User: How can a minibinder grip a site that mixes exposed hydrophobic side chains with histidines and positive charges? The target is an ATP-binding protein from Chloroflexota, possibly just one domain of it.

Target: MPGNLRGQLEEARRRREVEQREFERQQAALHNGDIARGVHQRILIVGPCASGKSALVEALRQQGYNAHSAAQEHSHVKTMWLMNKPSHLIYLEVGIEAIKRRRNISWGAEYLQEENLRLAHARVHADCIINTDNLTPEQVVARALTFLHEAGLRE

Starting binder: MIRYDIEELLAALRKYLAELKRELDEAPEYDDDLEDQYNFVENIAEIIEDGEAEYFLNEDEWEDLAIDMAEITADNEELQDQFIEVFLQ

Modelled complex:
């Protein structure tokens, strides 16, 4: 009885459709910050050079969060940060005067503007924006923790 | 973008990361250009190692990423040629 090919093809198509919807649901949940606990949630930090991304990542990791940074400021692919599959996105802002106080840099405001352009897509989608100009590293960490606790994430 | 080519690129990226790490460890003082190189390449290697990068980027975006990588690895002509062979053919 060889008459089952149409059913097999329809079942295969249904499986692919189910797999596609599941993938899309998973991506939406990661982006929208659905139900999660800190260690299993990928928290992504972005911002221009000298914004303090590495320090914040390390501090959050010490608190038990699955924190990472992305080098979005160096990429012309505006959506590169999404390839990190974050559940939550924290954006660190910094102005040129604050950078000059922190680092002996060879570049100026025009280069920072270029980095900000590369970061624009991430900034629009950030779940939390922290302006670091007049904050100590500890104050930046406190702001990030407040956000994460309000989002239902903890160590 | 062919998954086989991505695996060869990952191997090249890991080799380059090891070289950058050695240079960072041996640097007599902080070198933010070298740190930026390391961080960018490491981030790209992590994304490629995930194995799903092809689902997030179209051909034009892969070309742009390859250009980004060529710019950040301008100090390594052999690696730059490898990027060009993989991404710009």
């Amino acid at each position: 009885m060889p008459g089952n090919l149409r059913g097999q093809l329809e079942e295969a198509r249904r499986r692919r459709e189910v797999e596609q919807r599941e993938f899309e649901r998973q991506q939406a949940a990661l982006h929208n910050g659905d139900i999660a606990r800190g260690v299993h949630q990928r928290i992504l930090i972005v911002g221009p050079c000298a914004s303090g991304k590495s320090a914040l990542v390390e501090a959050l990791r010490q608190q038990g969060y699955n924190a990472h940074s992305a080098a979005q400021e160096h990429s012309h692919v505006k959506t590169m940060w999404l390839m990190n599959k974050p559940s939550h996105l924290i954006y660190l802002e910094v102005g040129i005067e604050a950078i000059k106080r922190r680092r002996n840099i060879s570049w100026g405001a025009e280069y920072l503007q270029e980095e900000n352009l590369r970061l624009a897509h991430a900034r629009v989608h950030a779940d939390c924006i922290i302006n670091t100009d007049n904050l100590t590293p500890e104050q930046v960490v406190a702001r990030a923790l407040t956000f994460l606790h309000e989002a239902g994430l903890r160590e | 973008m062919i998954r086989y080519d991505i695996e060869e690129l990952l191997a090249a990226l890991r080799k380059y990361l090891a070289e950058l790490k050695r240079e960072l460890d041996e640097a007599p003082e902080y070198d933010d250009d070298l740190e930026d190189q390391y961080n960018f390449v490491e981030n790209i290697a992590e994304i490629i190692e995930d194995g799903e990068a092809e689902y997030f980027l179209n051909e034009d975006e892969w070309e742009d990423l390859a250009i980004d990588m060529a710019e950040i690895t301008a100090d390594n002509e052999e690696l730059q040629d490898q990027f060009i062979e993989v991404f710009l053919q």

Model: It has to cover nonpolar surface while giving partners to the polar groups it shields from water. All structures and binding outcomes here are computed, not measured. Each candidate is compared with the reference, the best binder so far.

User: What does Y30F+N43R do?

Model: It is a far poorer predicted binder, with no reliable placement. Binder Tyr30 hydrogen-bonds to target Arg103, and Asn43 to target Asn84 and the Ala71 backbone. Phenylalanine lacks the hydroxyl and arginine may be too long, so either could be responsible.

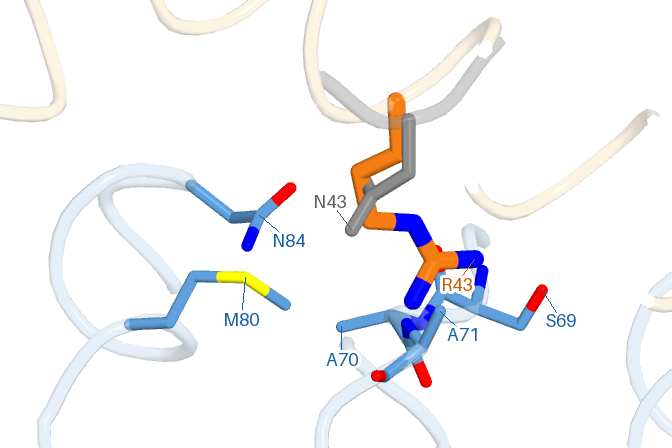
N43R near target Ala70, Ala71 and Asn84, with old side chains gray, new ones orange and target residues blue. Only one of the repeated predictions is pictured each time, with dashes for its possible hydrogen bonds; a bond that most other predictions lack is treated as absent in the text.

User: And I44V+I47E?

Model: This scores far below the reference and leaves the binding position uncertain. Binder Ile44 only grazes target Met80, but Ile47 rests on target Met83, where a charge plausibly suits poorly.

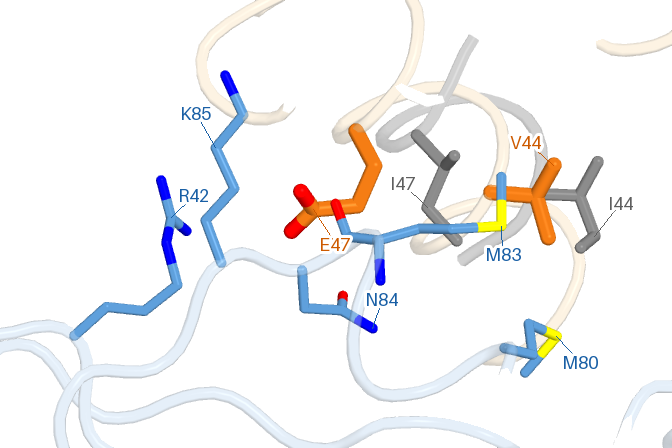
I47E and I44V near target Met80 and Met83.

User: What about F40G+D64N?

Model: It underperforms in silico, without a dependable pose. Binder Asp64 hardly reaches target Val77, whereas Phe40 covers target Ala71, His74 and Ser75. Glycine removes that ring and may loosen the binder's second helix.

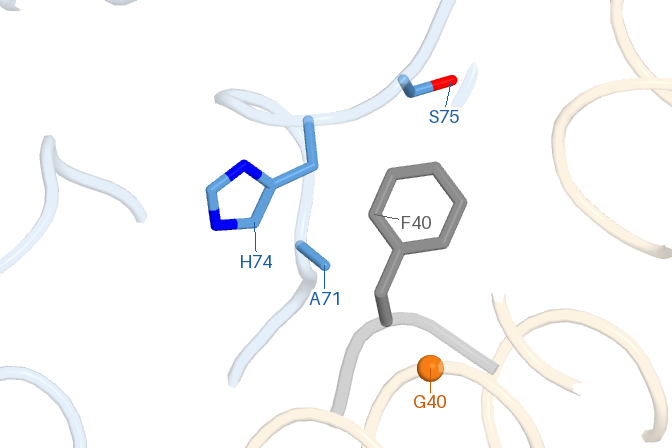
F40G beside target Ala71, His74 and Ser75.

User: How does E52D+F56Y+D68E+E71R fare?

Model: It scores about level, so nothing carries forward. In a shifted pose, binder Asp52 keeps the salt bridge to target Lys85, and Tyr56 still lies against target Met83. Binder Glu68 retains bonds to target Ser75 and the His76 backbone but loses the histidine side chain. The new arginine finds no lasting partner.

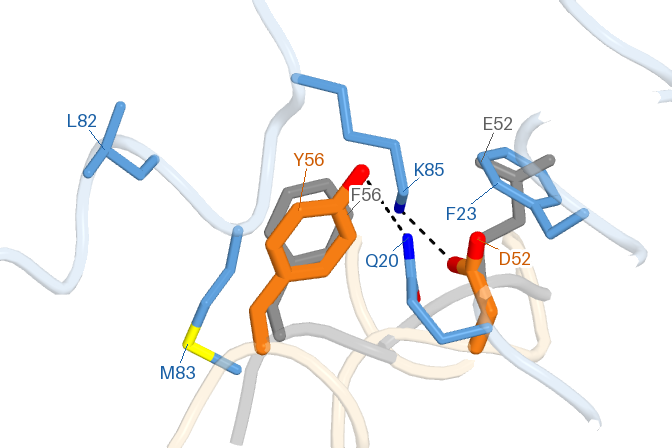
F56Y and E52D near target Met83 and Lys85.

User: And I44P+D50L+A53H+E61L?

Model: These are predicted to destabilize the complex, and no clear pose emerges. Proline may disrupt the second helix, while binder Leu50 cannot form aspartate's salt bridge with target Lys85. The effects near target Met83 and Val77, from binder positions 53 and 61, remain unknown.

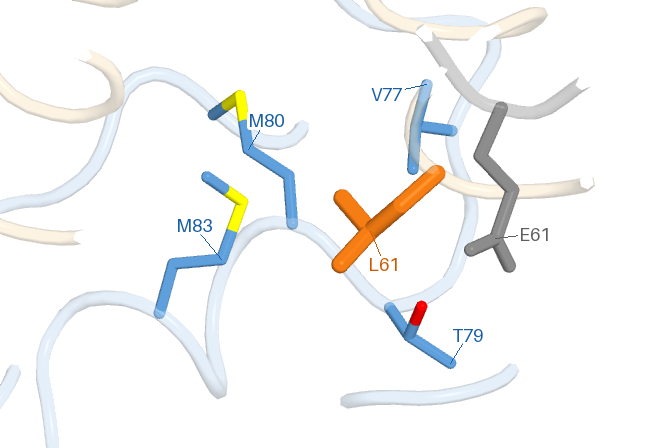
E61L near target Val77 and Met80.

User: What happens with E46Y?

Model: It is a better predicted binder and becomes the reference. Binder Glu46 has no stable contact, whereas tyrosine lies against target Arg42 and Asn84 and hydrogen-bonds to the arginine. A ring with a polar tip seems well suited to these flat polar groups. The pose also shifts, bringing binder Phe40 onto target Met80.

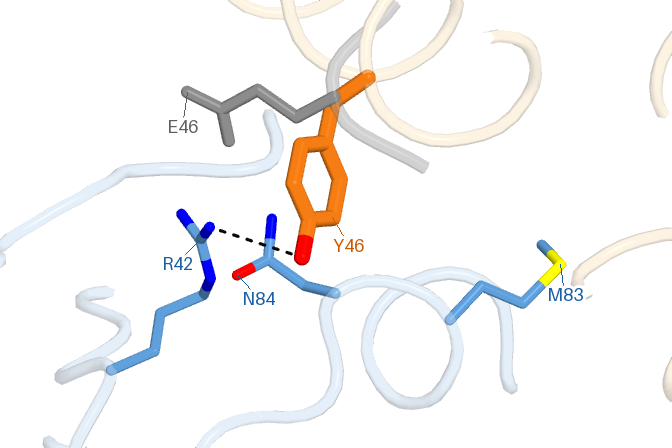
E46Y beside target Arg42 and Asn84.

User: What about M1L+F40T+I47L+E52Y?

Model: The candidate underperforms heavily in silico and cannot be placed reliably. It removes binder Phe40's ring, reshapes the side chain on target Met83 and drops the charge paired with target Lys85. Any of these could matter, while binder Met1 lies outside the interface.

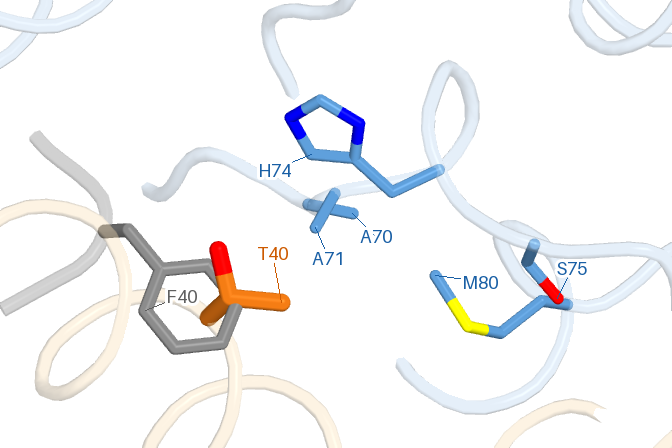
F40T near target Ala71, His74 and Met80.

User: And N43D+A53P+F56Y+D64Q?

Model: This outperforms the reference in silico, and all the mutations carry forward. In a shifted pose, binder Asp43 keeps the bond to target Asn84 and adds bonds to His68 and the Ala71 backbone, as befits a good acceptor. Binder Tyr56 reaches target Leu30 and Gln27, Gln64 adds target Val77, and Pro53 still only brushes target Met83. No single mutation can claim the gain.

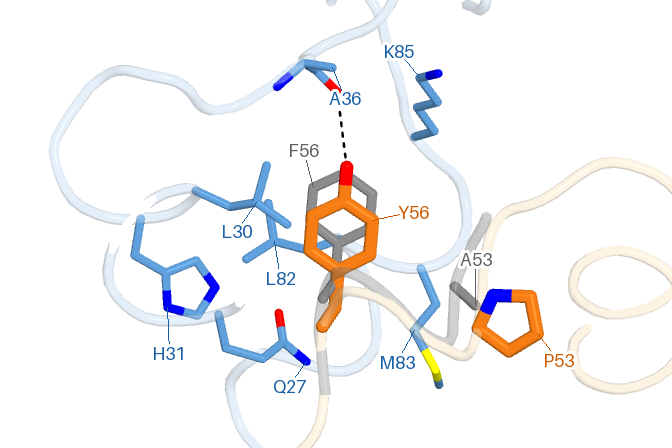
F56Y and A53P near target Gln27, Leu30 and Met83.

User: How about F40W+Y56L?

Model: It scores far below the reference. Binder Trp40 keeps target Ala71 and His74 but loses Met80, perhaps because the larger ring fits differently. Binder Leu56 holds target Met83 but gives up Leu30 and Gln27.

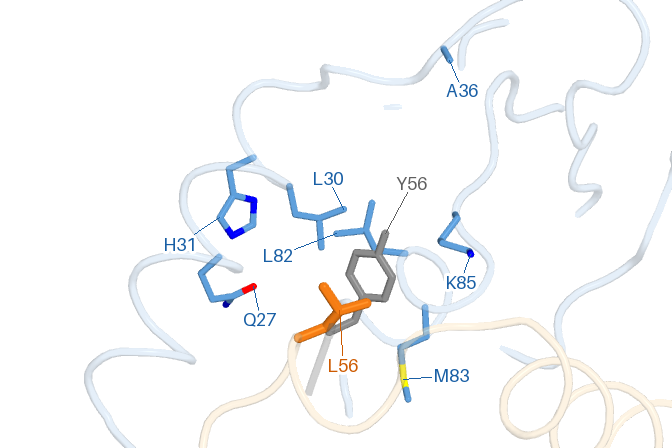
Y56L near target Gln27, Leu30 and Met83.

User: What does D43S do?

Model: It is a poorer predicted binder. Serine keeps the bond to the target's Ala71 backbone but loses those to His68 and Asn84, along with the packing on Ala70, Ala71 and Met80. It appears too short to span this polar cluster.

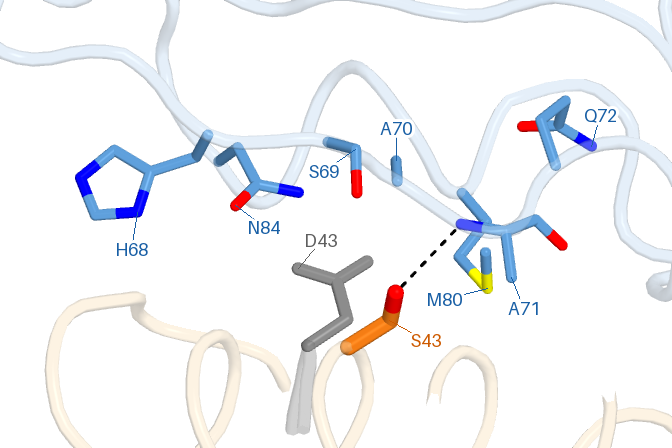
D43S among target His68, Ala71 and Asn84.

User: And I47M+Y55K+E63D+A66L?

Model: They are predicted to destabilize the complex greatly. Binder Met47 still meets target Met83, but the pose moves and binder Asp43 loses target Asn84. Shortening binder Glu63 removes contacts with target Leu9 and Arg13, while binder Lys55 and Leu66 offer little contact.

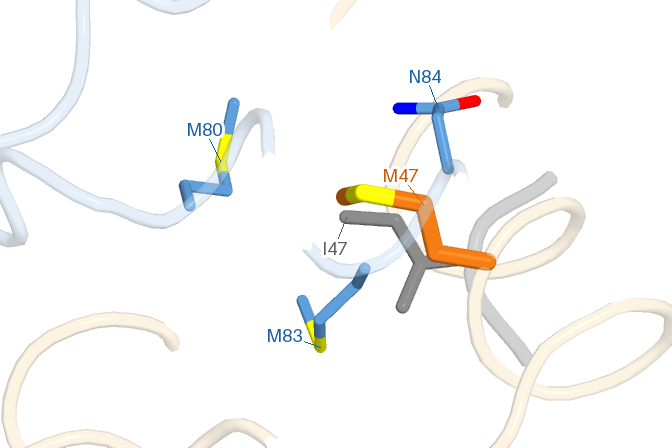
I47M near target Met80, Met83 and Asn84.

User: What about E29L?

Model: The predicted binding is essentially unchanged, and the reference stays. Neither side chain at this binder loop position engages the target consistently.

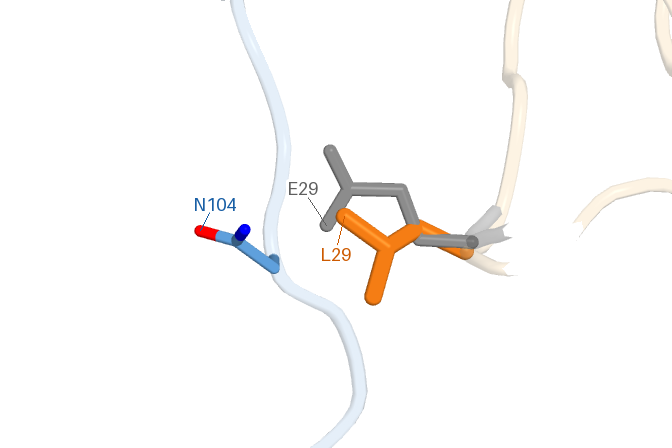
E29L near target Asn104.

User: And Y55K alone?

Model: It roughly ties the reference and is not kept. Binder Tyr55 only skims target Phe23 and Leu30, so lysine gives up little. This mutation alone therefore seems unlikely to explain the earlier drop.

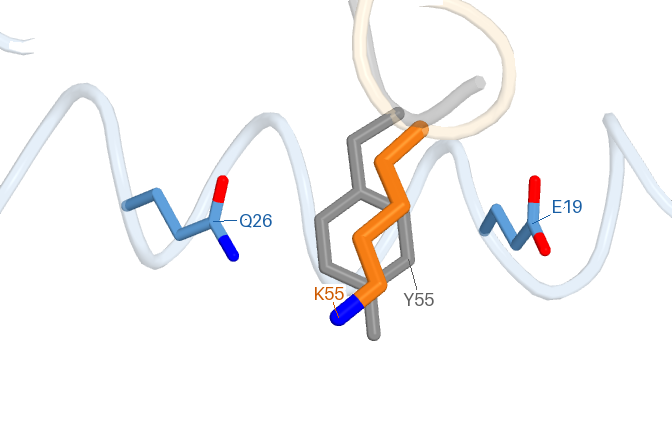
Y55K near target Glu19 and Gln26.

User: How does Y56K compare?

Model: It scores about the same, leaving the reference in place. Binder Lys56 loses tyrosine's contacts with target Gln27, Leu30 and Met83, though binder Tyr55 settles onto target Leu82, possibly compensating. The ring seems dispensable, which casts suspicion on F40W in the earlier pair without proving it.

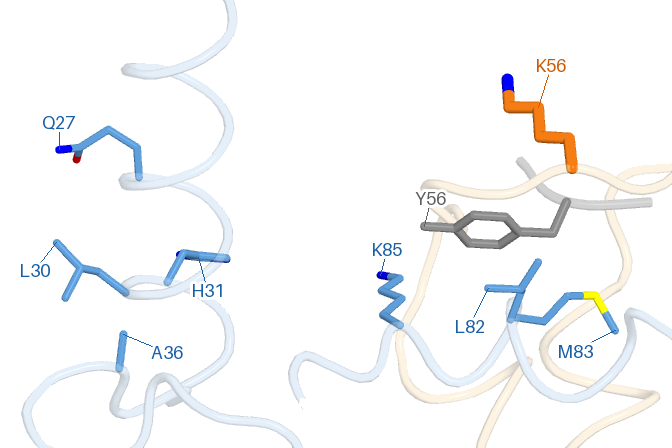
Y56K near target Gln27, Leu30 and Met83.

User: What about I47T?

Model: It is a much poorer predicted binder. Threonine still touches target Met83, but the pose shifts: binder Asp43 loses target Asn84, Leu57 leaves target Val77, and Trp62 leaves Met83. Isoleucine's greater nonpolar bulk probably keeps the surrounding interface aligned.

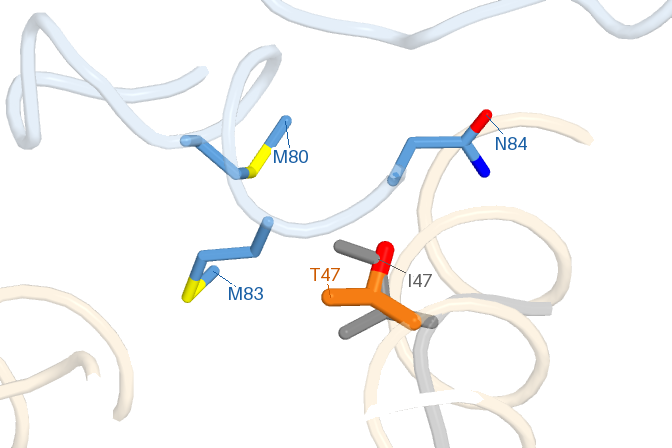
I47T near target Met80 and Met83.

User: And N39D+I72Q?

Model: The pair scores above the reference and replaces it. Binder position 39 only grazes target Ala71 before and after, and Gln72 touches target His74 less than isoleucine does. The contacts do not explain this gain.

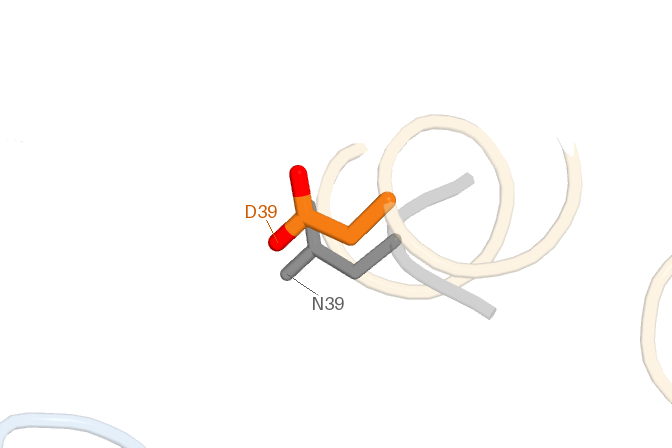
N39D, with no target residue close enough to draw.

User: What does Y30E+D32V+Y46S+G51Y do?

Model: It falls far below the reference in silico. Binder Glu30 forms a salt bridge with target Arg103 as Val32 gives one up, and Tyr51 finds no steady contact. Binder Ser46 loses tyrosine's hold on target Arg42 and scarcely reaches His68 or Asn84. That is a likely cost, given the gain from E46Y.

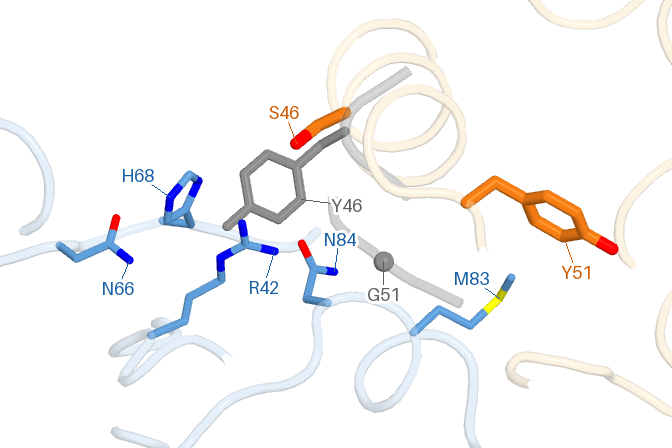
Y46S and G51Y near target Arg42, His68 and Asn84.

User: And I47M+D50H+I67L+D68E?

Model: This is predicted to destabilize the complex severely. Binder Met47 adds target Asn84, Leu67 reaches target Arg6 and Leu9, and His50 keeps a backbone bond to target Arg42. However, binder Glu68 loses its bond to the target's His76 side chain, and binder Tyr46 no longer stacks against Arg42. D68E appeared earlier without a net loss, so I47M is a suspect, though never isolated.

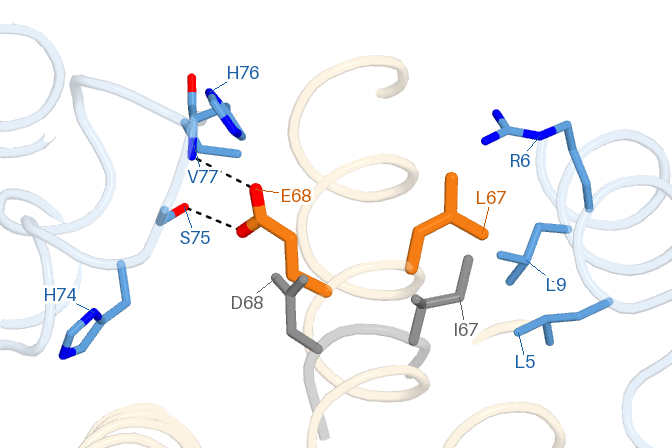
D68E and I67L near target Arg6, Leu9, Ser75 and His76.

User: Which design is best overall?

Model: The one combining N39D+N43D+E46Y+A53P+F56Y+D64Q+I72Q. It is a far better predicted binder than the start, and its interface is modelled with confidence.

Final binder: MIRYDIEELLAALRKYLAELKRELDEAPEYDDDLEDQYDFVEDIAYIIEDGEPEYYLNEDEWEQLAIDMAEQTADNEELQDQFIEVFLQ

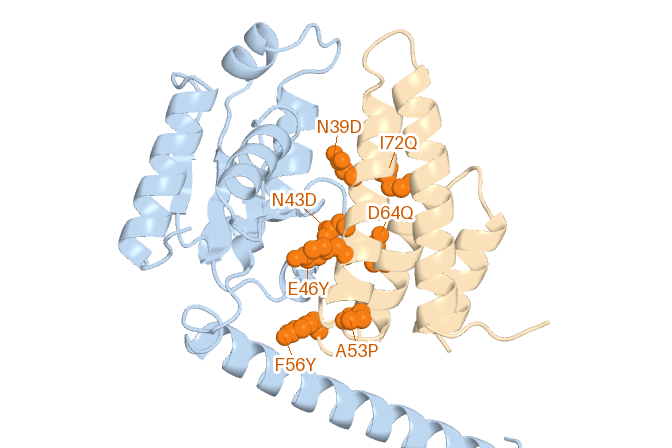
The final complex, with the target pale blue, the binder pale orange and the mutated side chains as orange spheres.

User: What does this target want from a binder?

Model: The predictions favor a closely fitted nonpolar center with polar partners around it. Single mutations give the clearest evidence: isoleucine at binder position 47 against target Met80 and Met83, aspartate at 43 bonding to target His68, Asn84 and the Ala71 backbone, and tyrosine at 46 against target Arg42.

Evidence from combined mutations also favors phenylalanine at binder position 40, over target Ala71, His74 and Met80. In the final model, binder Leu57 and Leu65 cover target Val77, Asp68 bonds to target Ser75 and His76, and Asp32 and Glu52 pair with target Arg103 and Lys85, though none is tested alone. Binder positions 29, 55 and 56 tolerate the single changes tried.

The predictions argue against polar side chains at 47, shrinking 43 or 46, and replacing the ring at 40. Even nonpolar substitutes at 47 appear only in poorer candidates, so shape probably matters as well as hydrophobicity.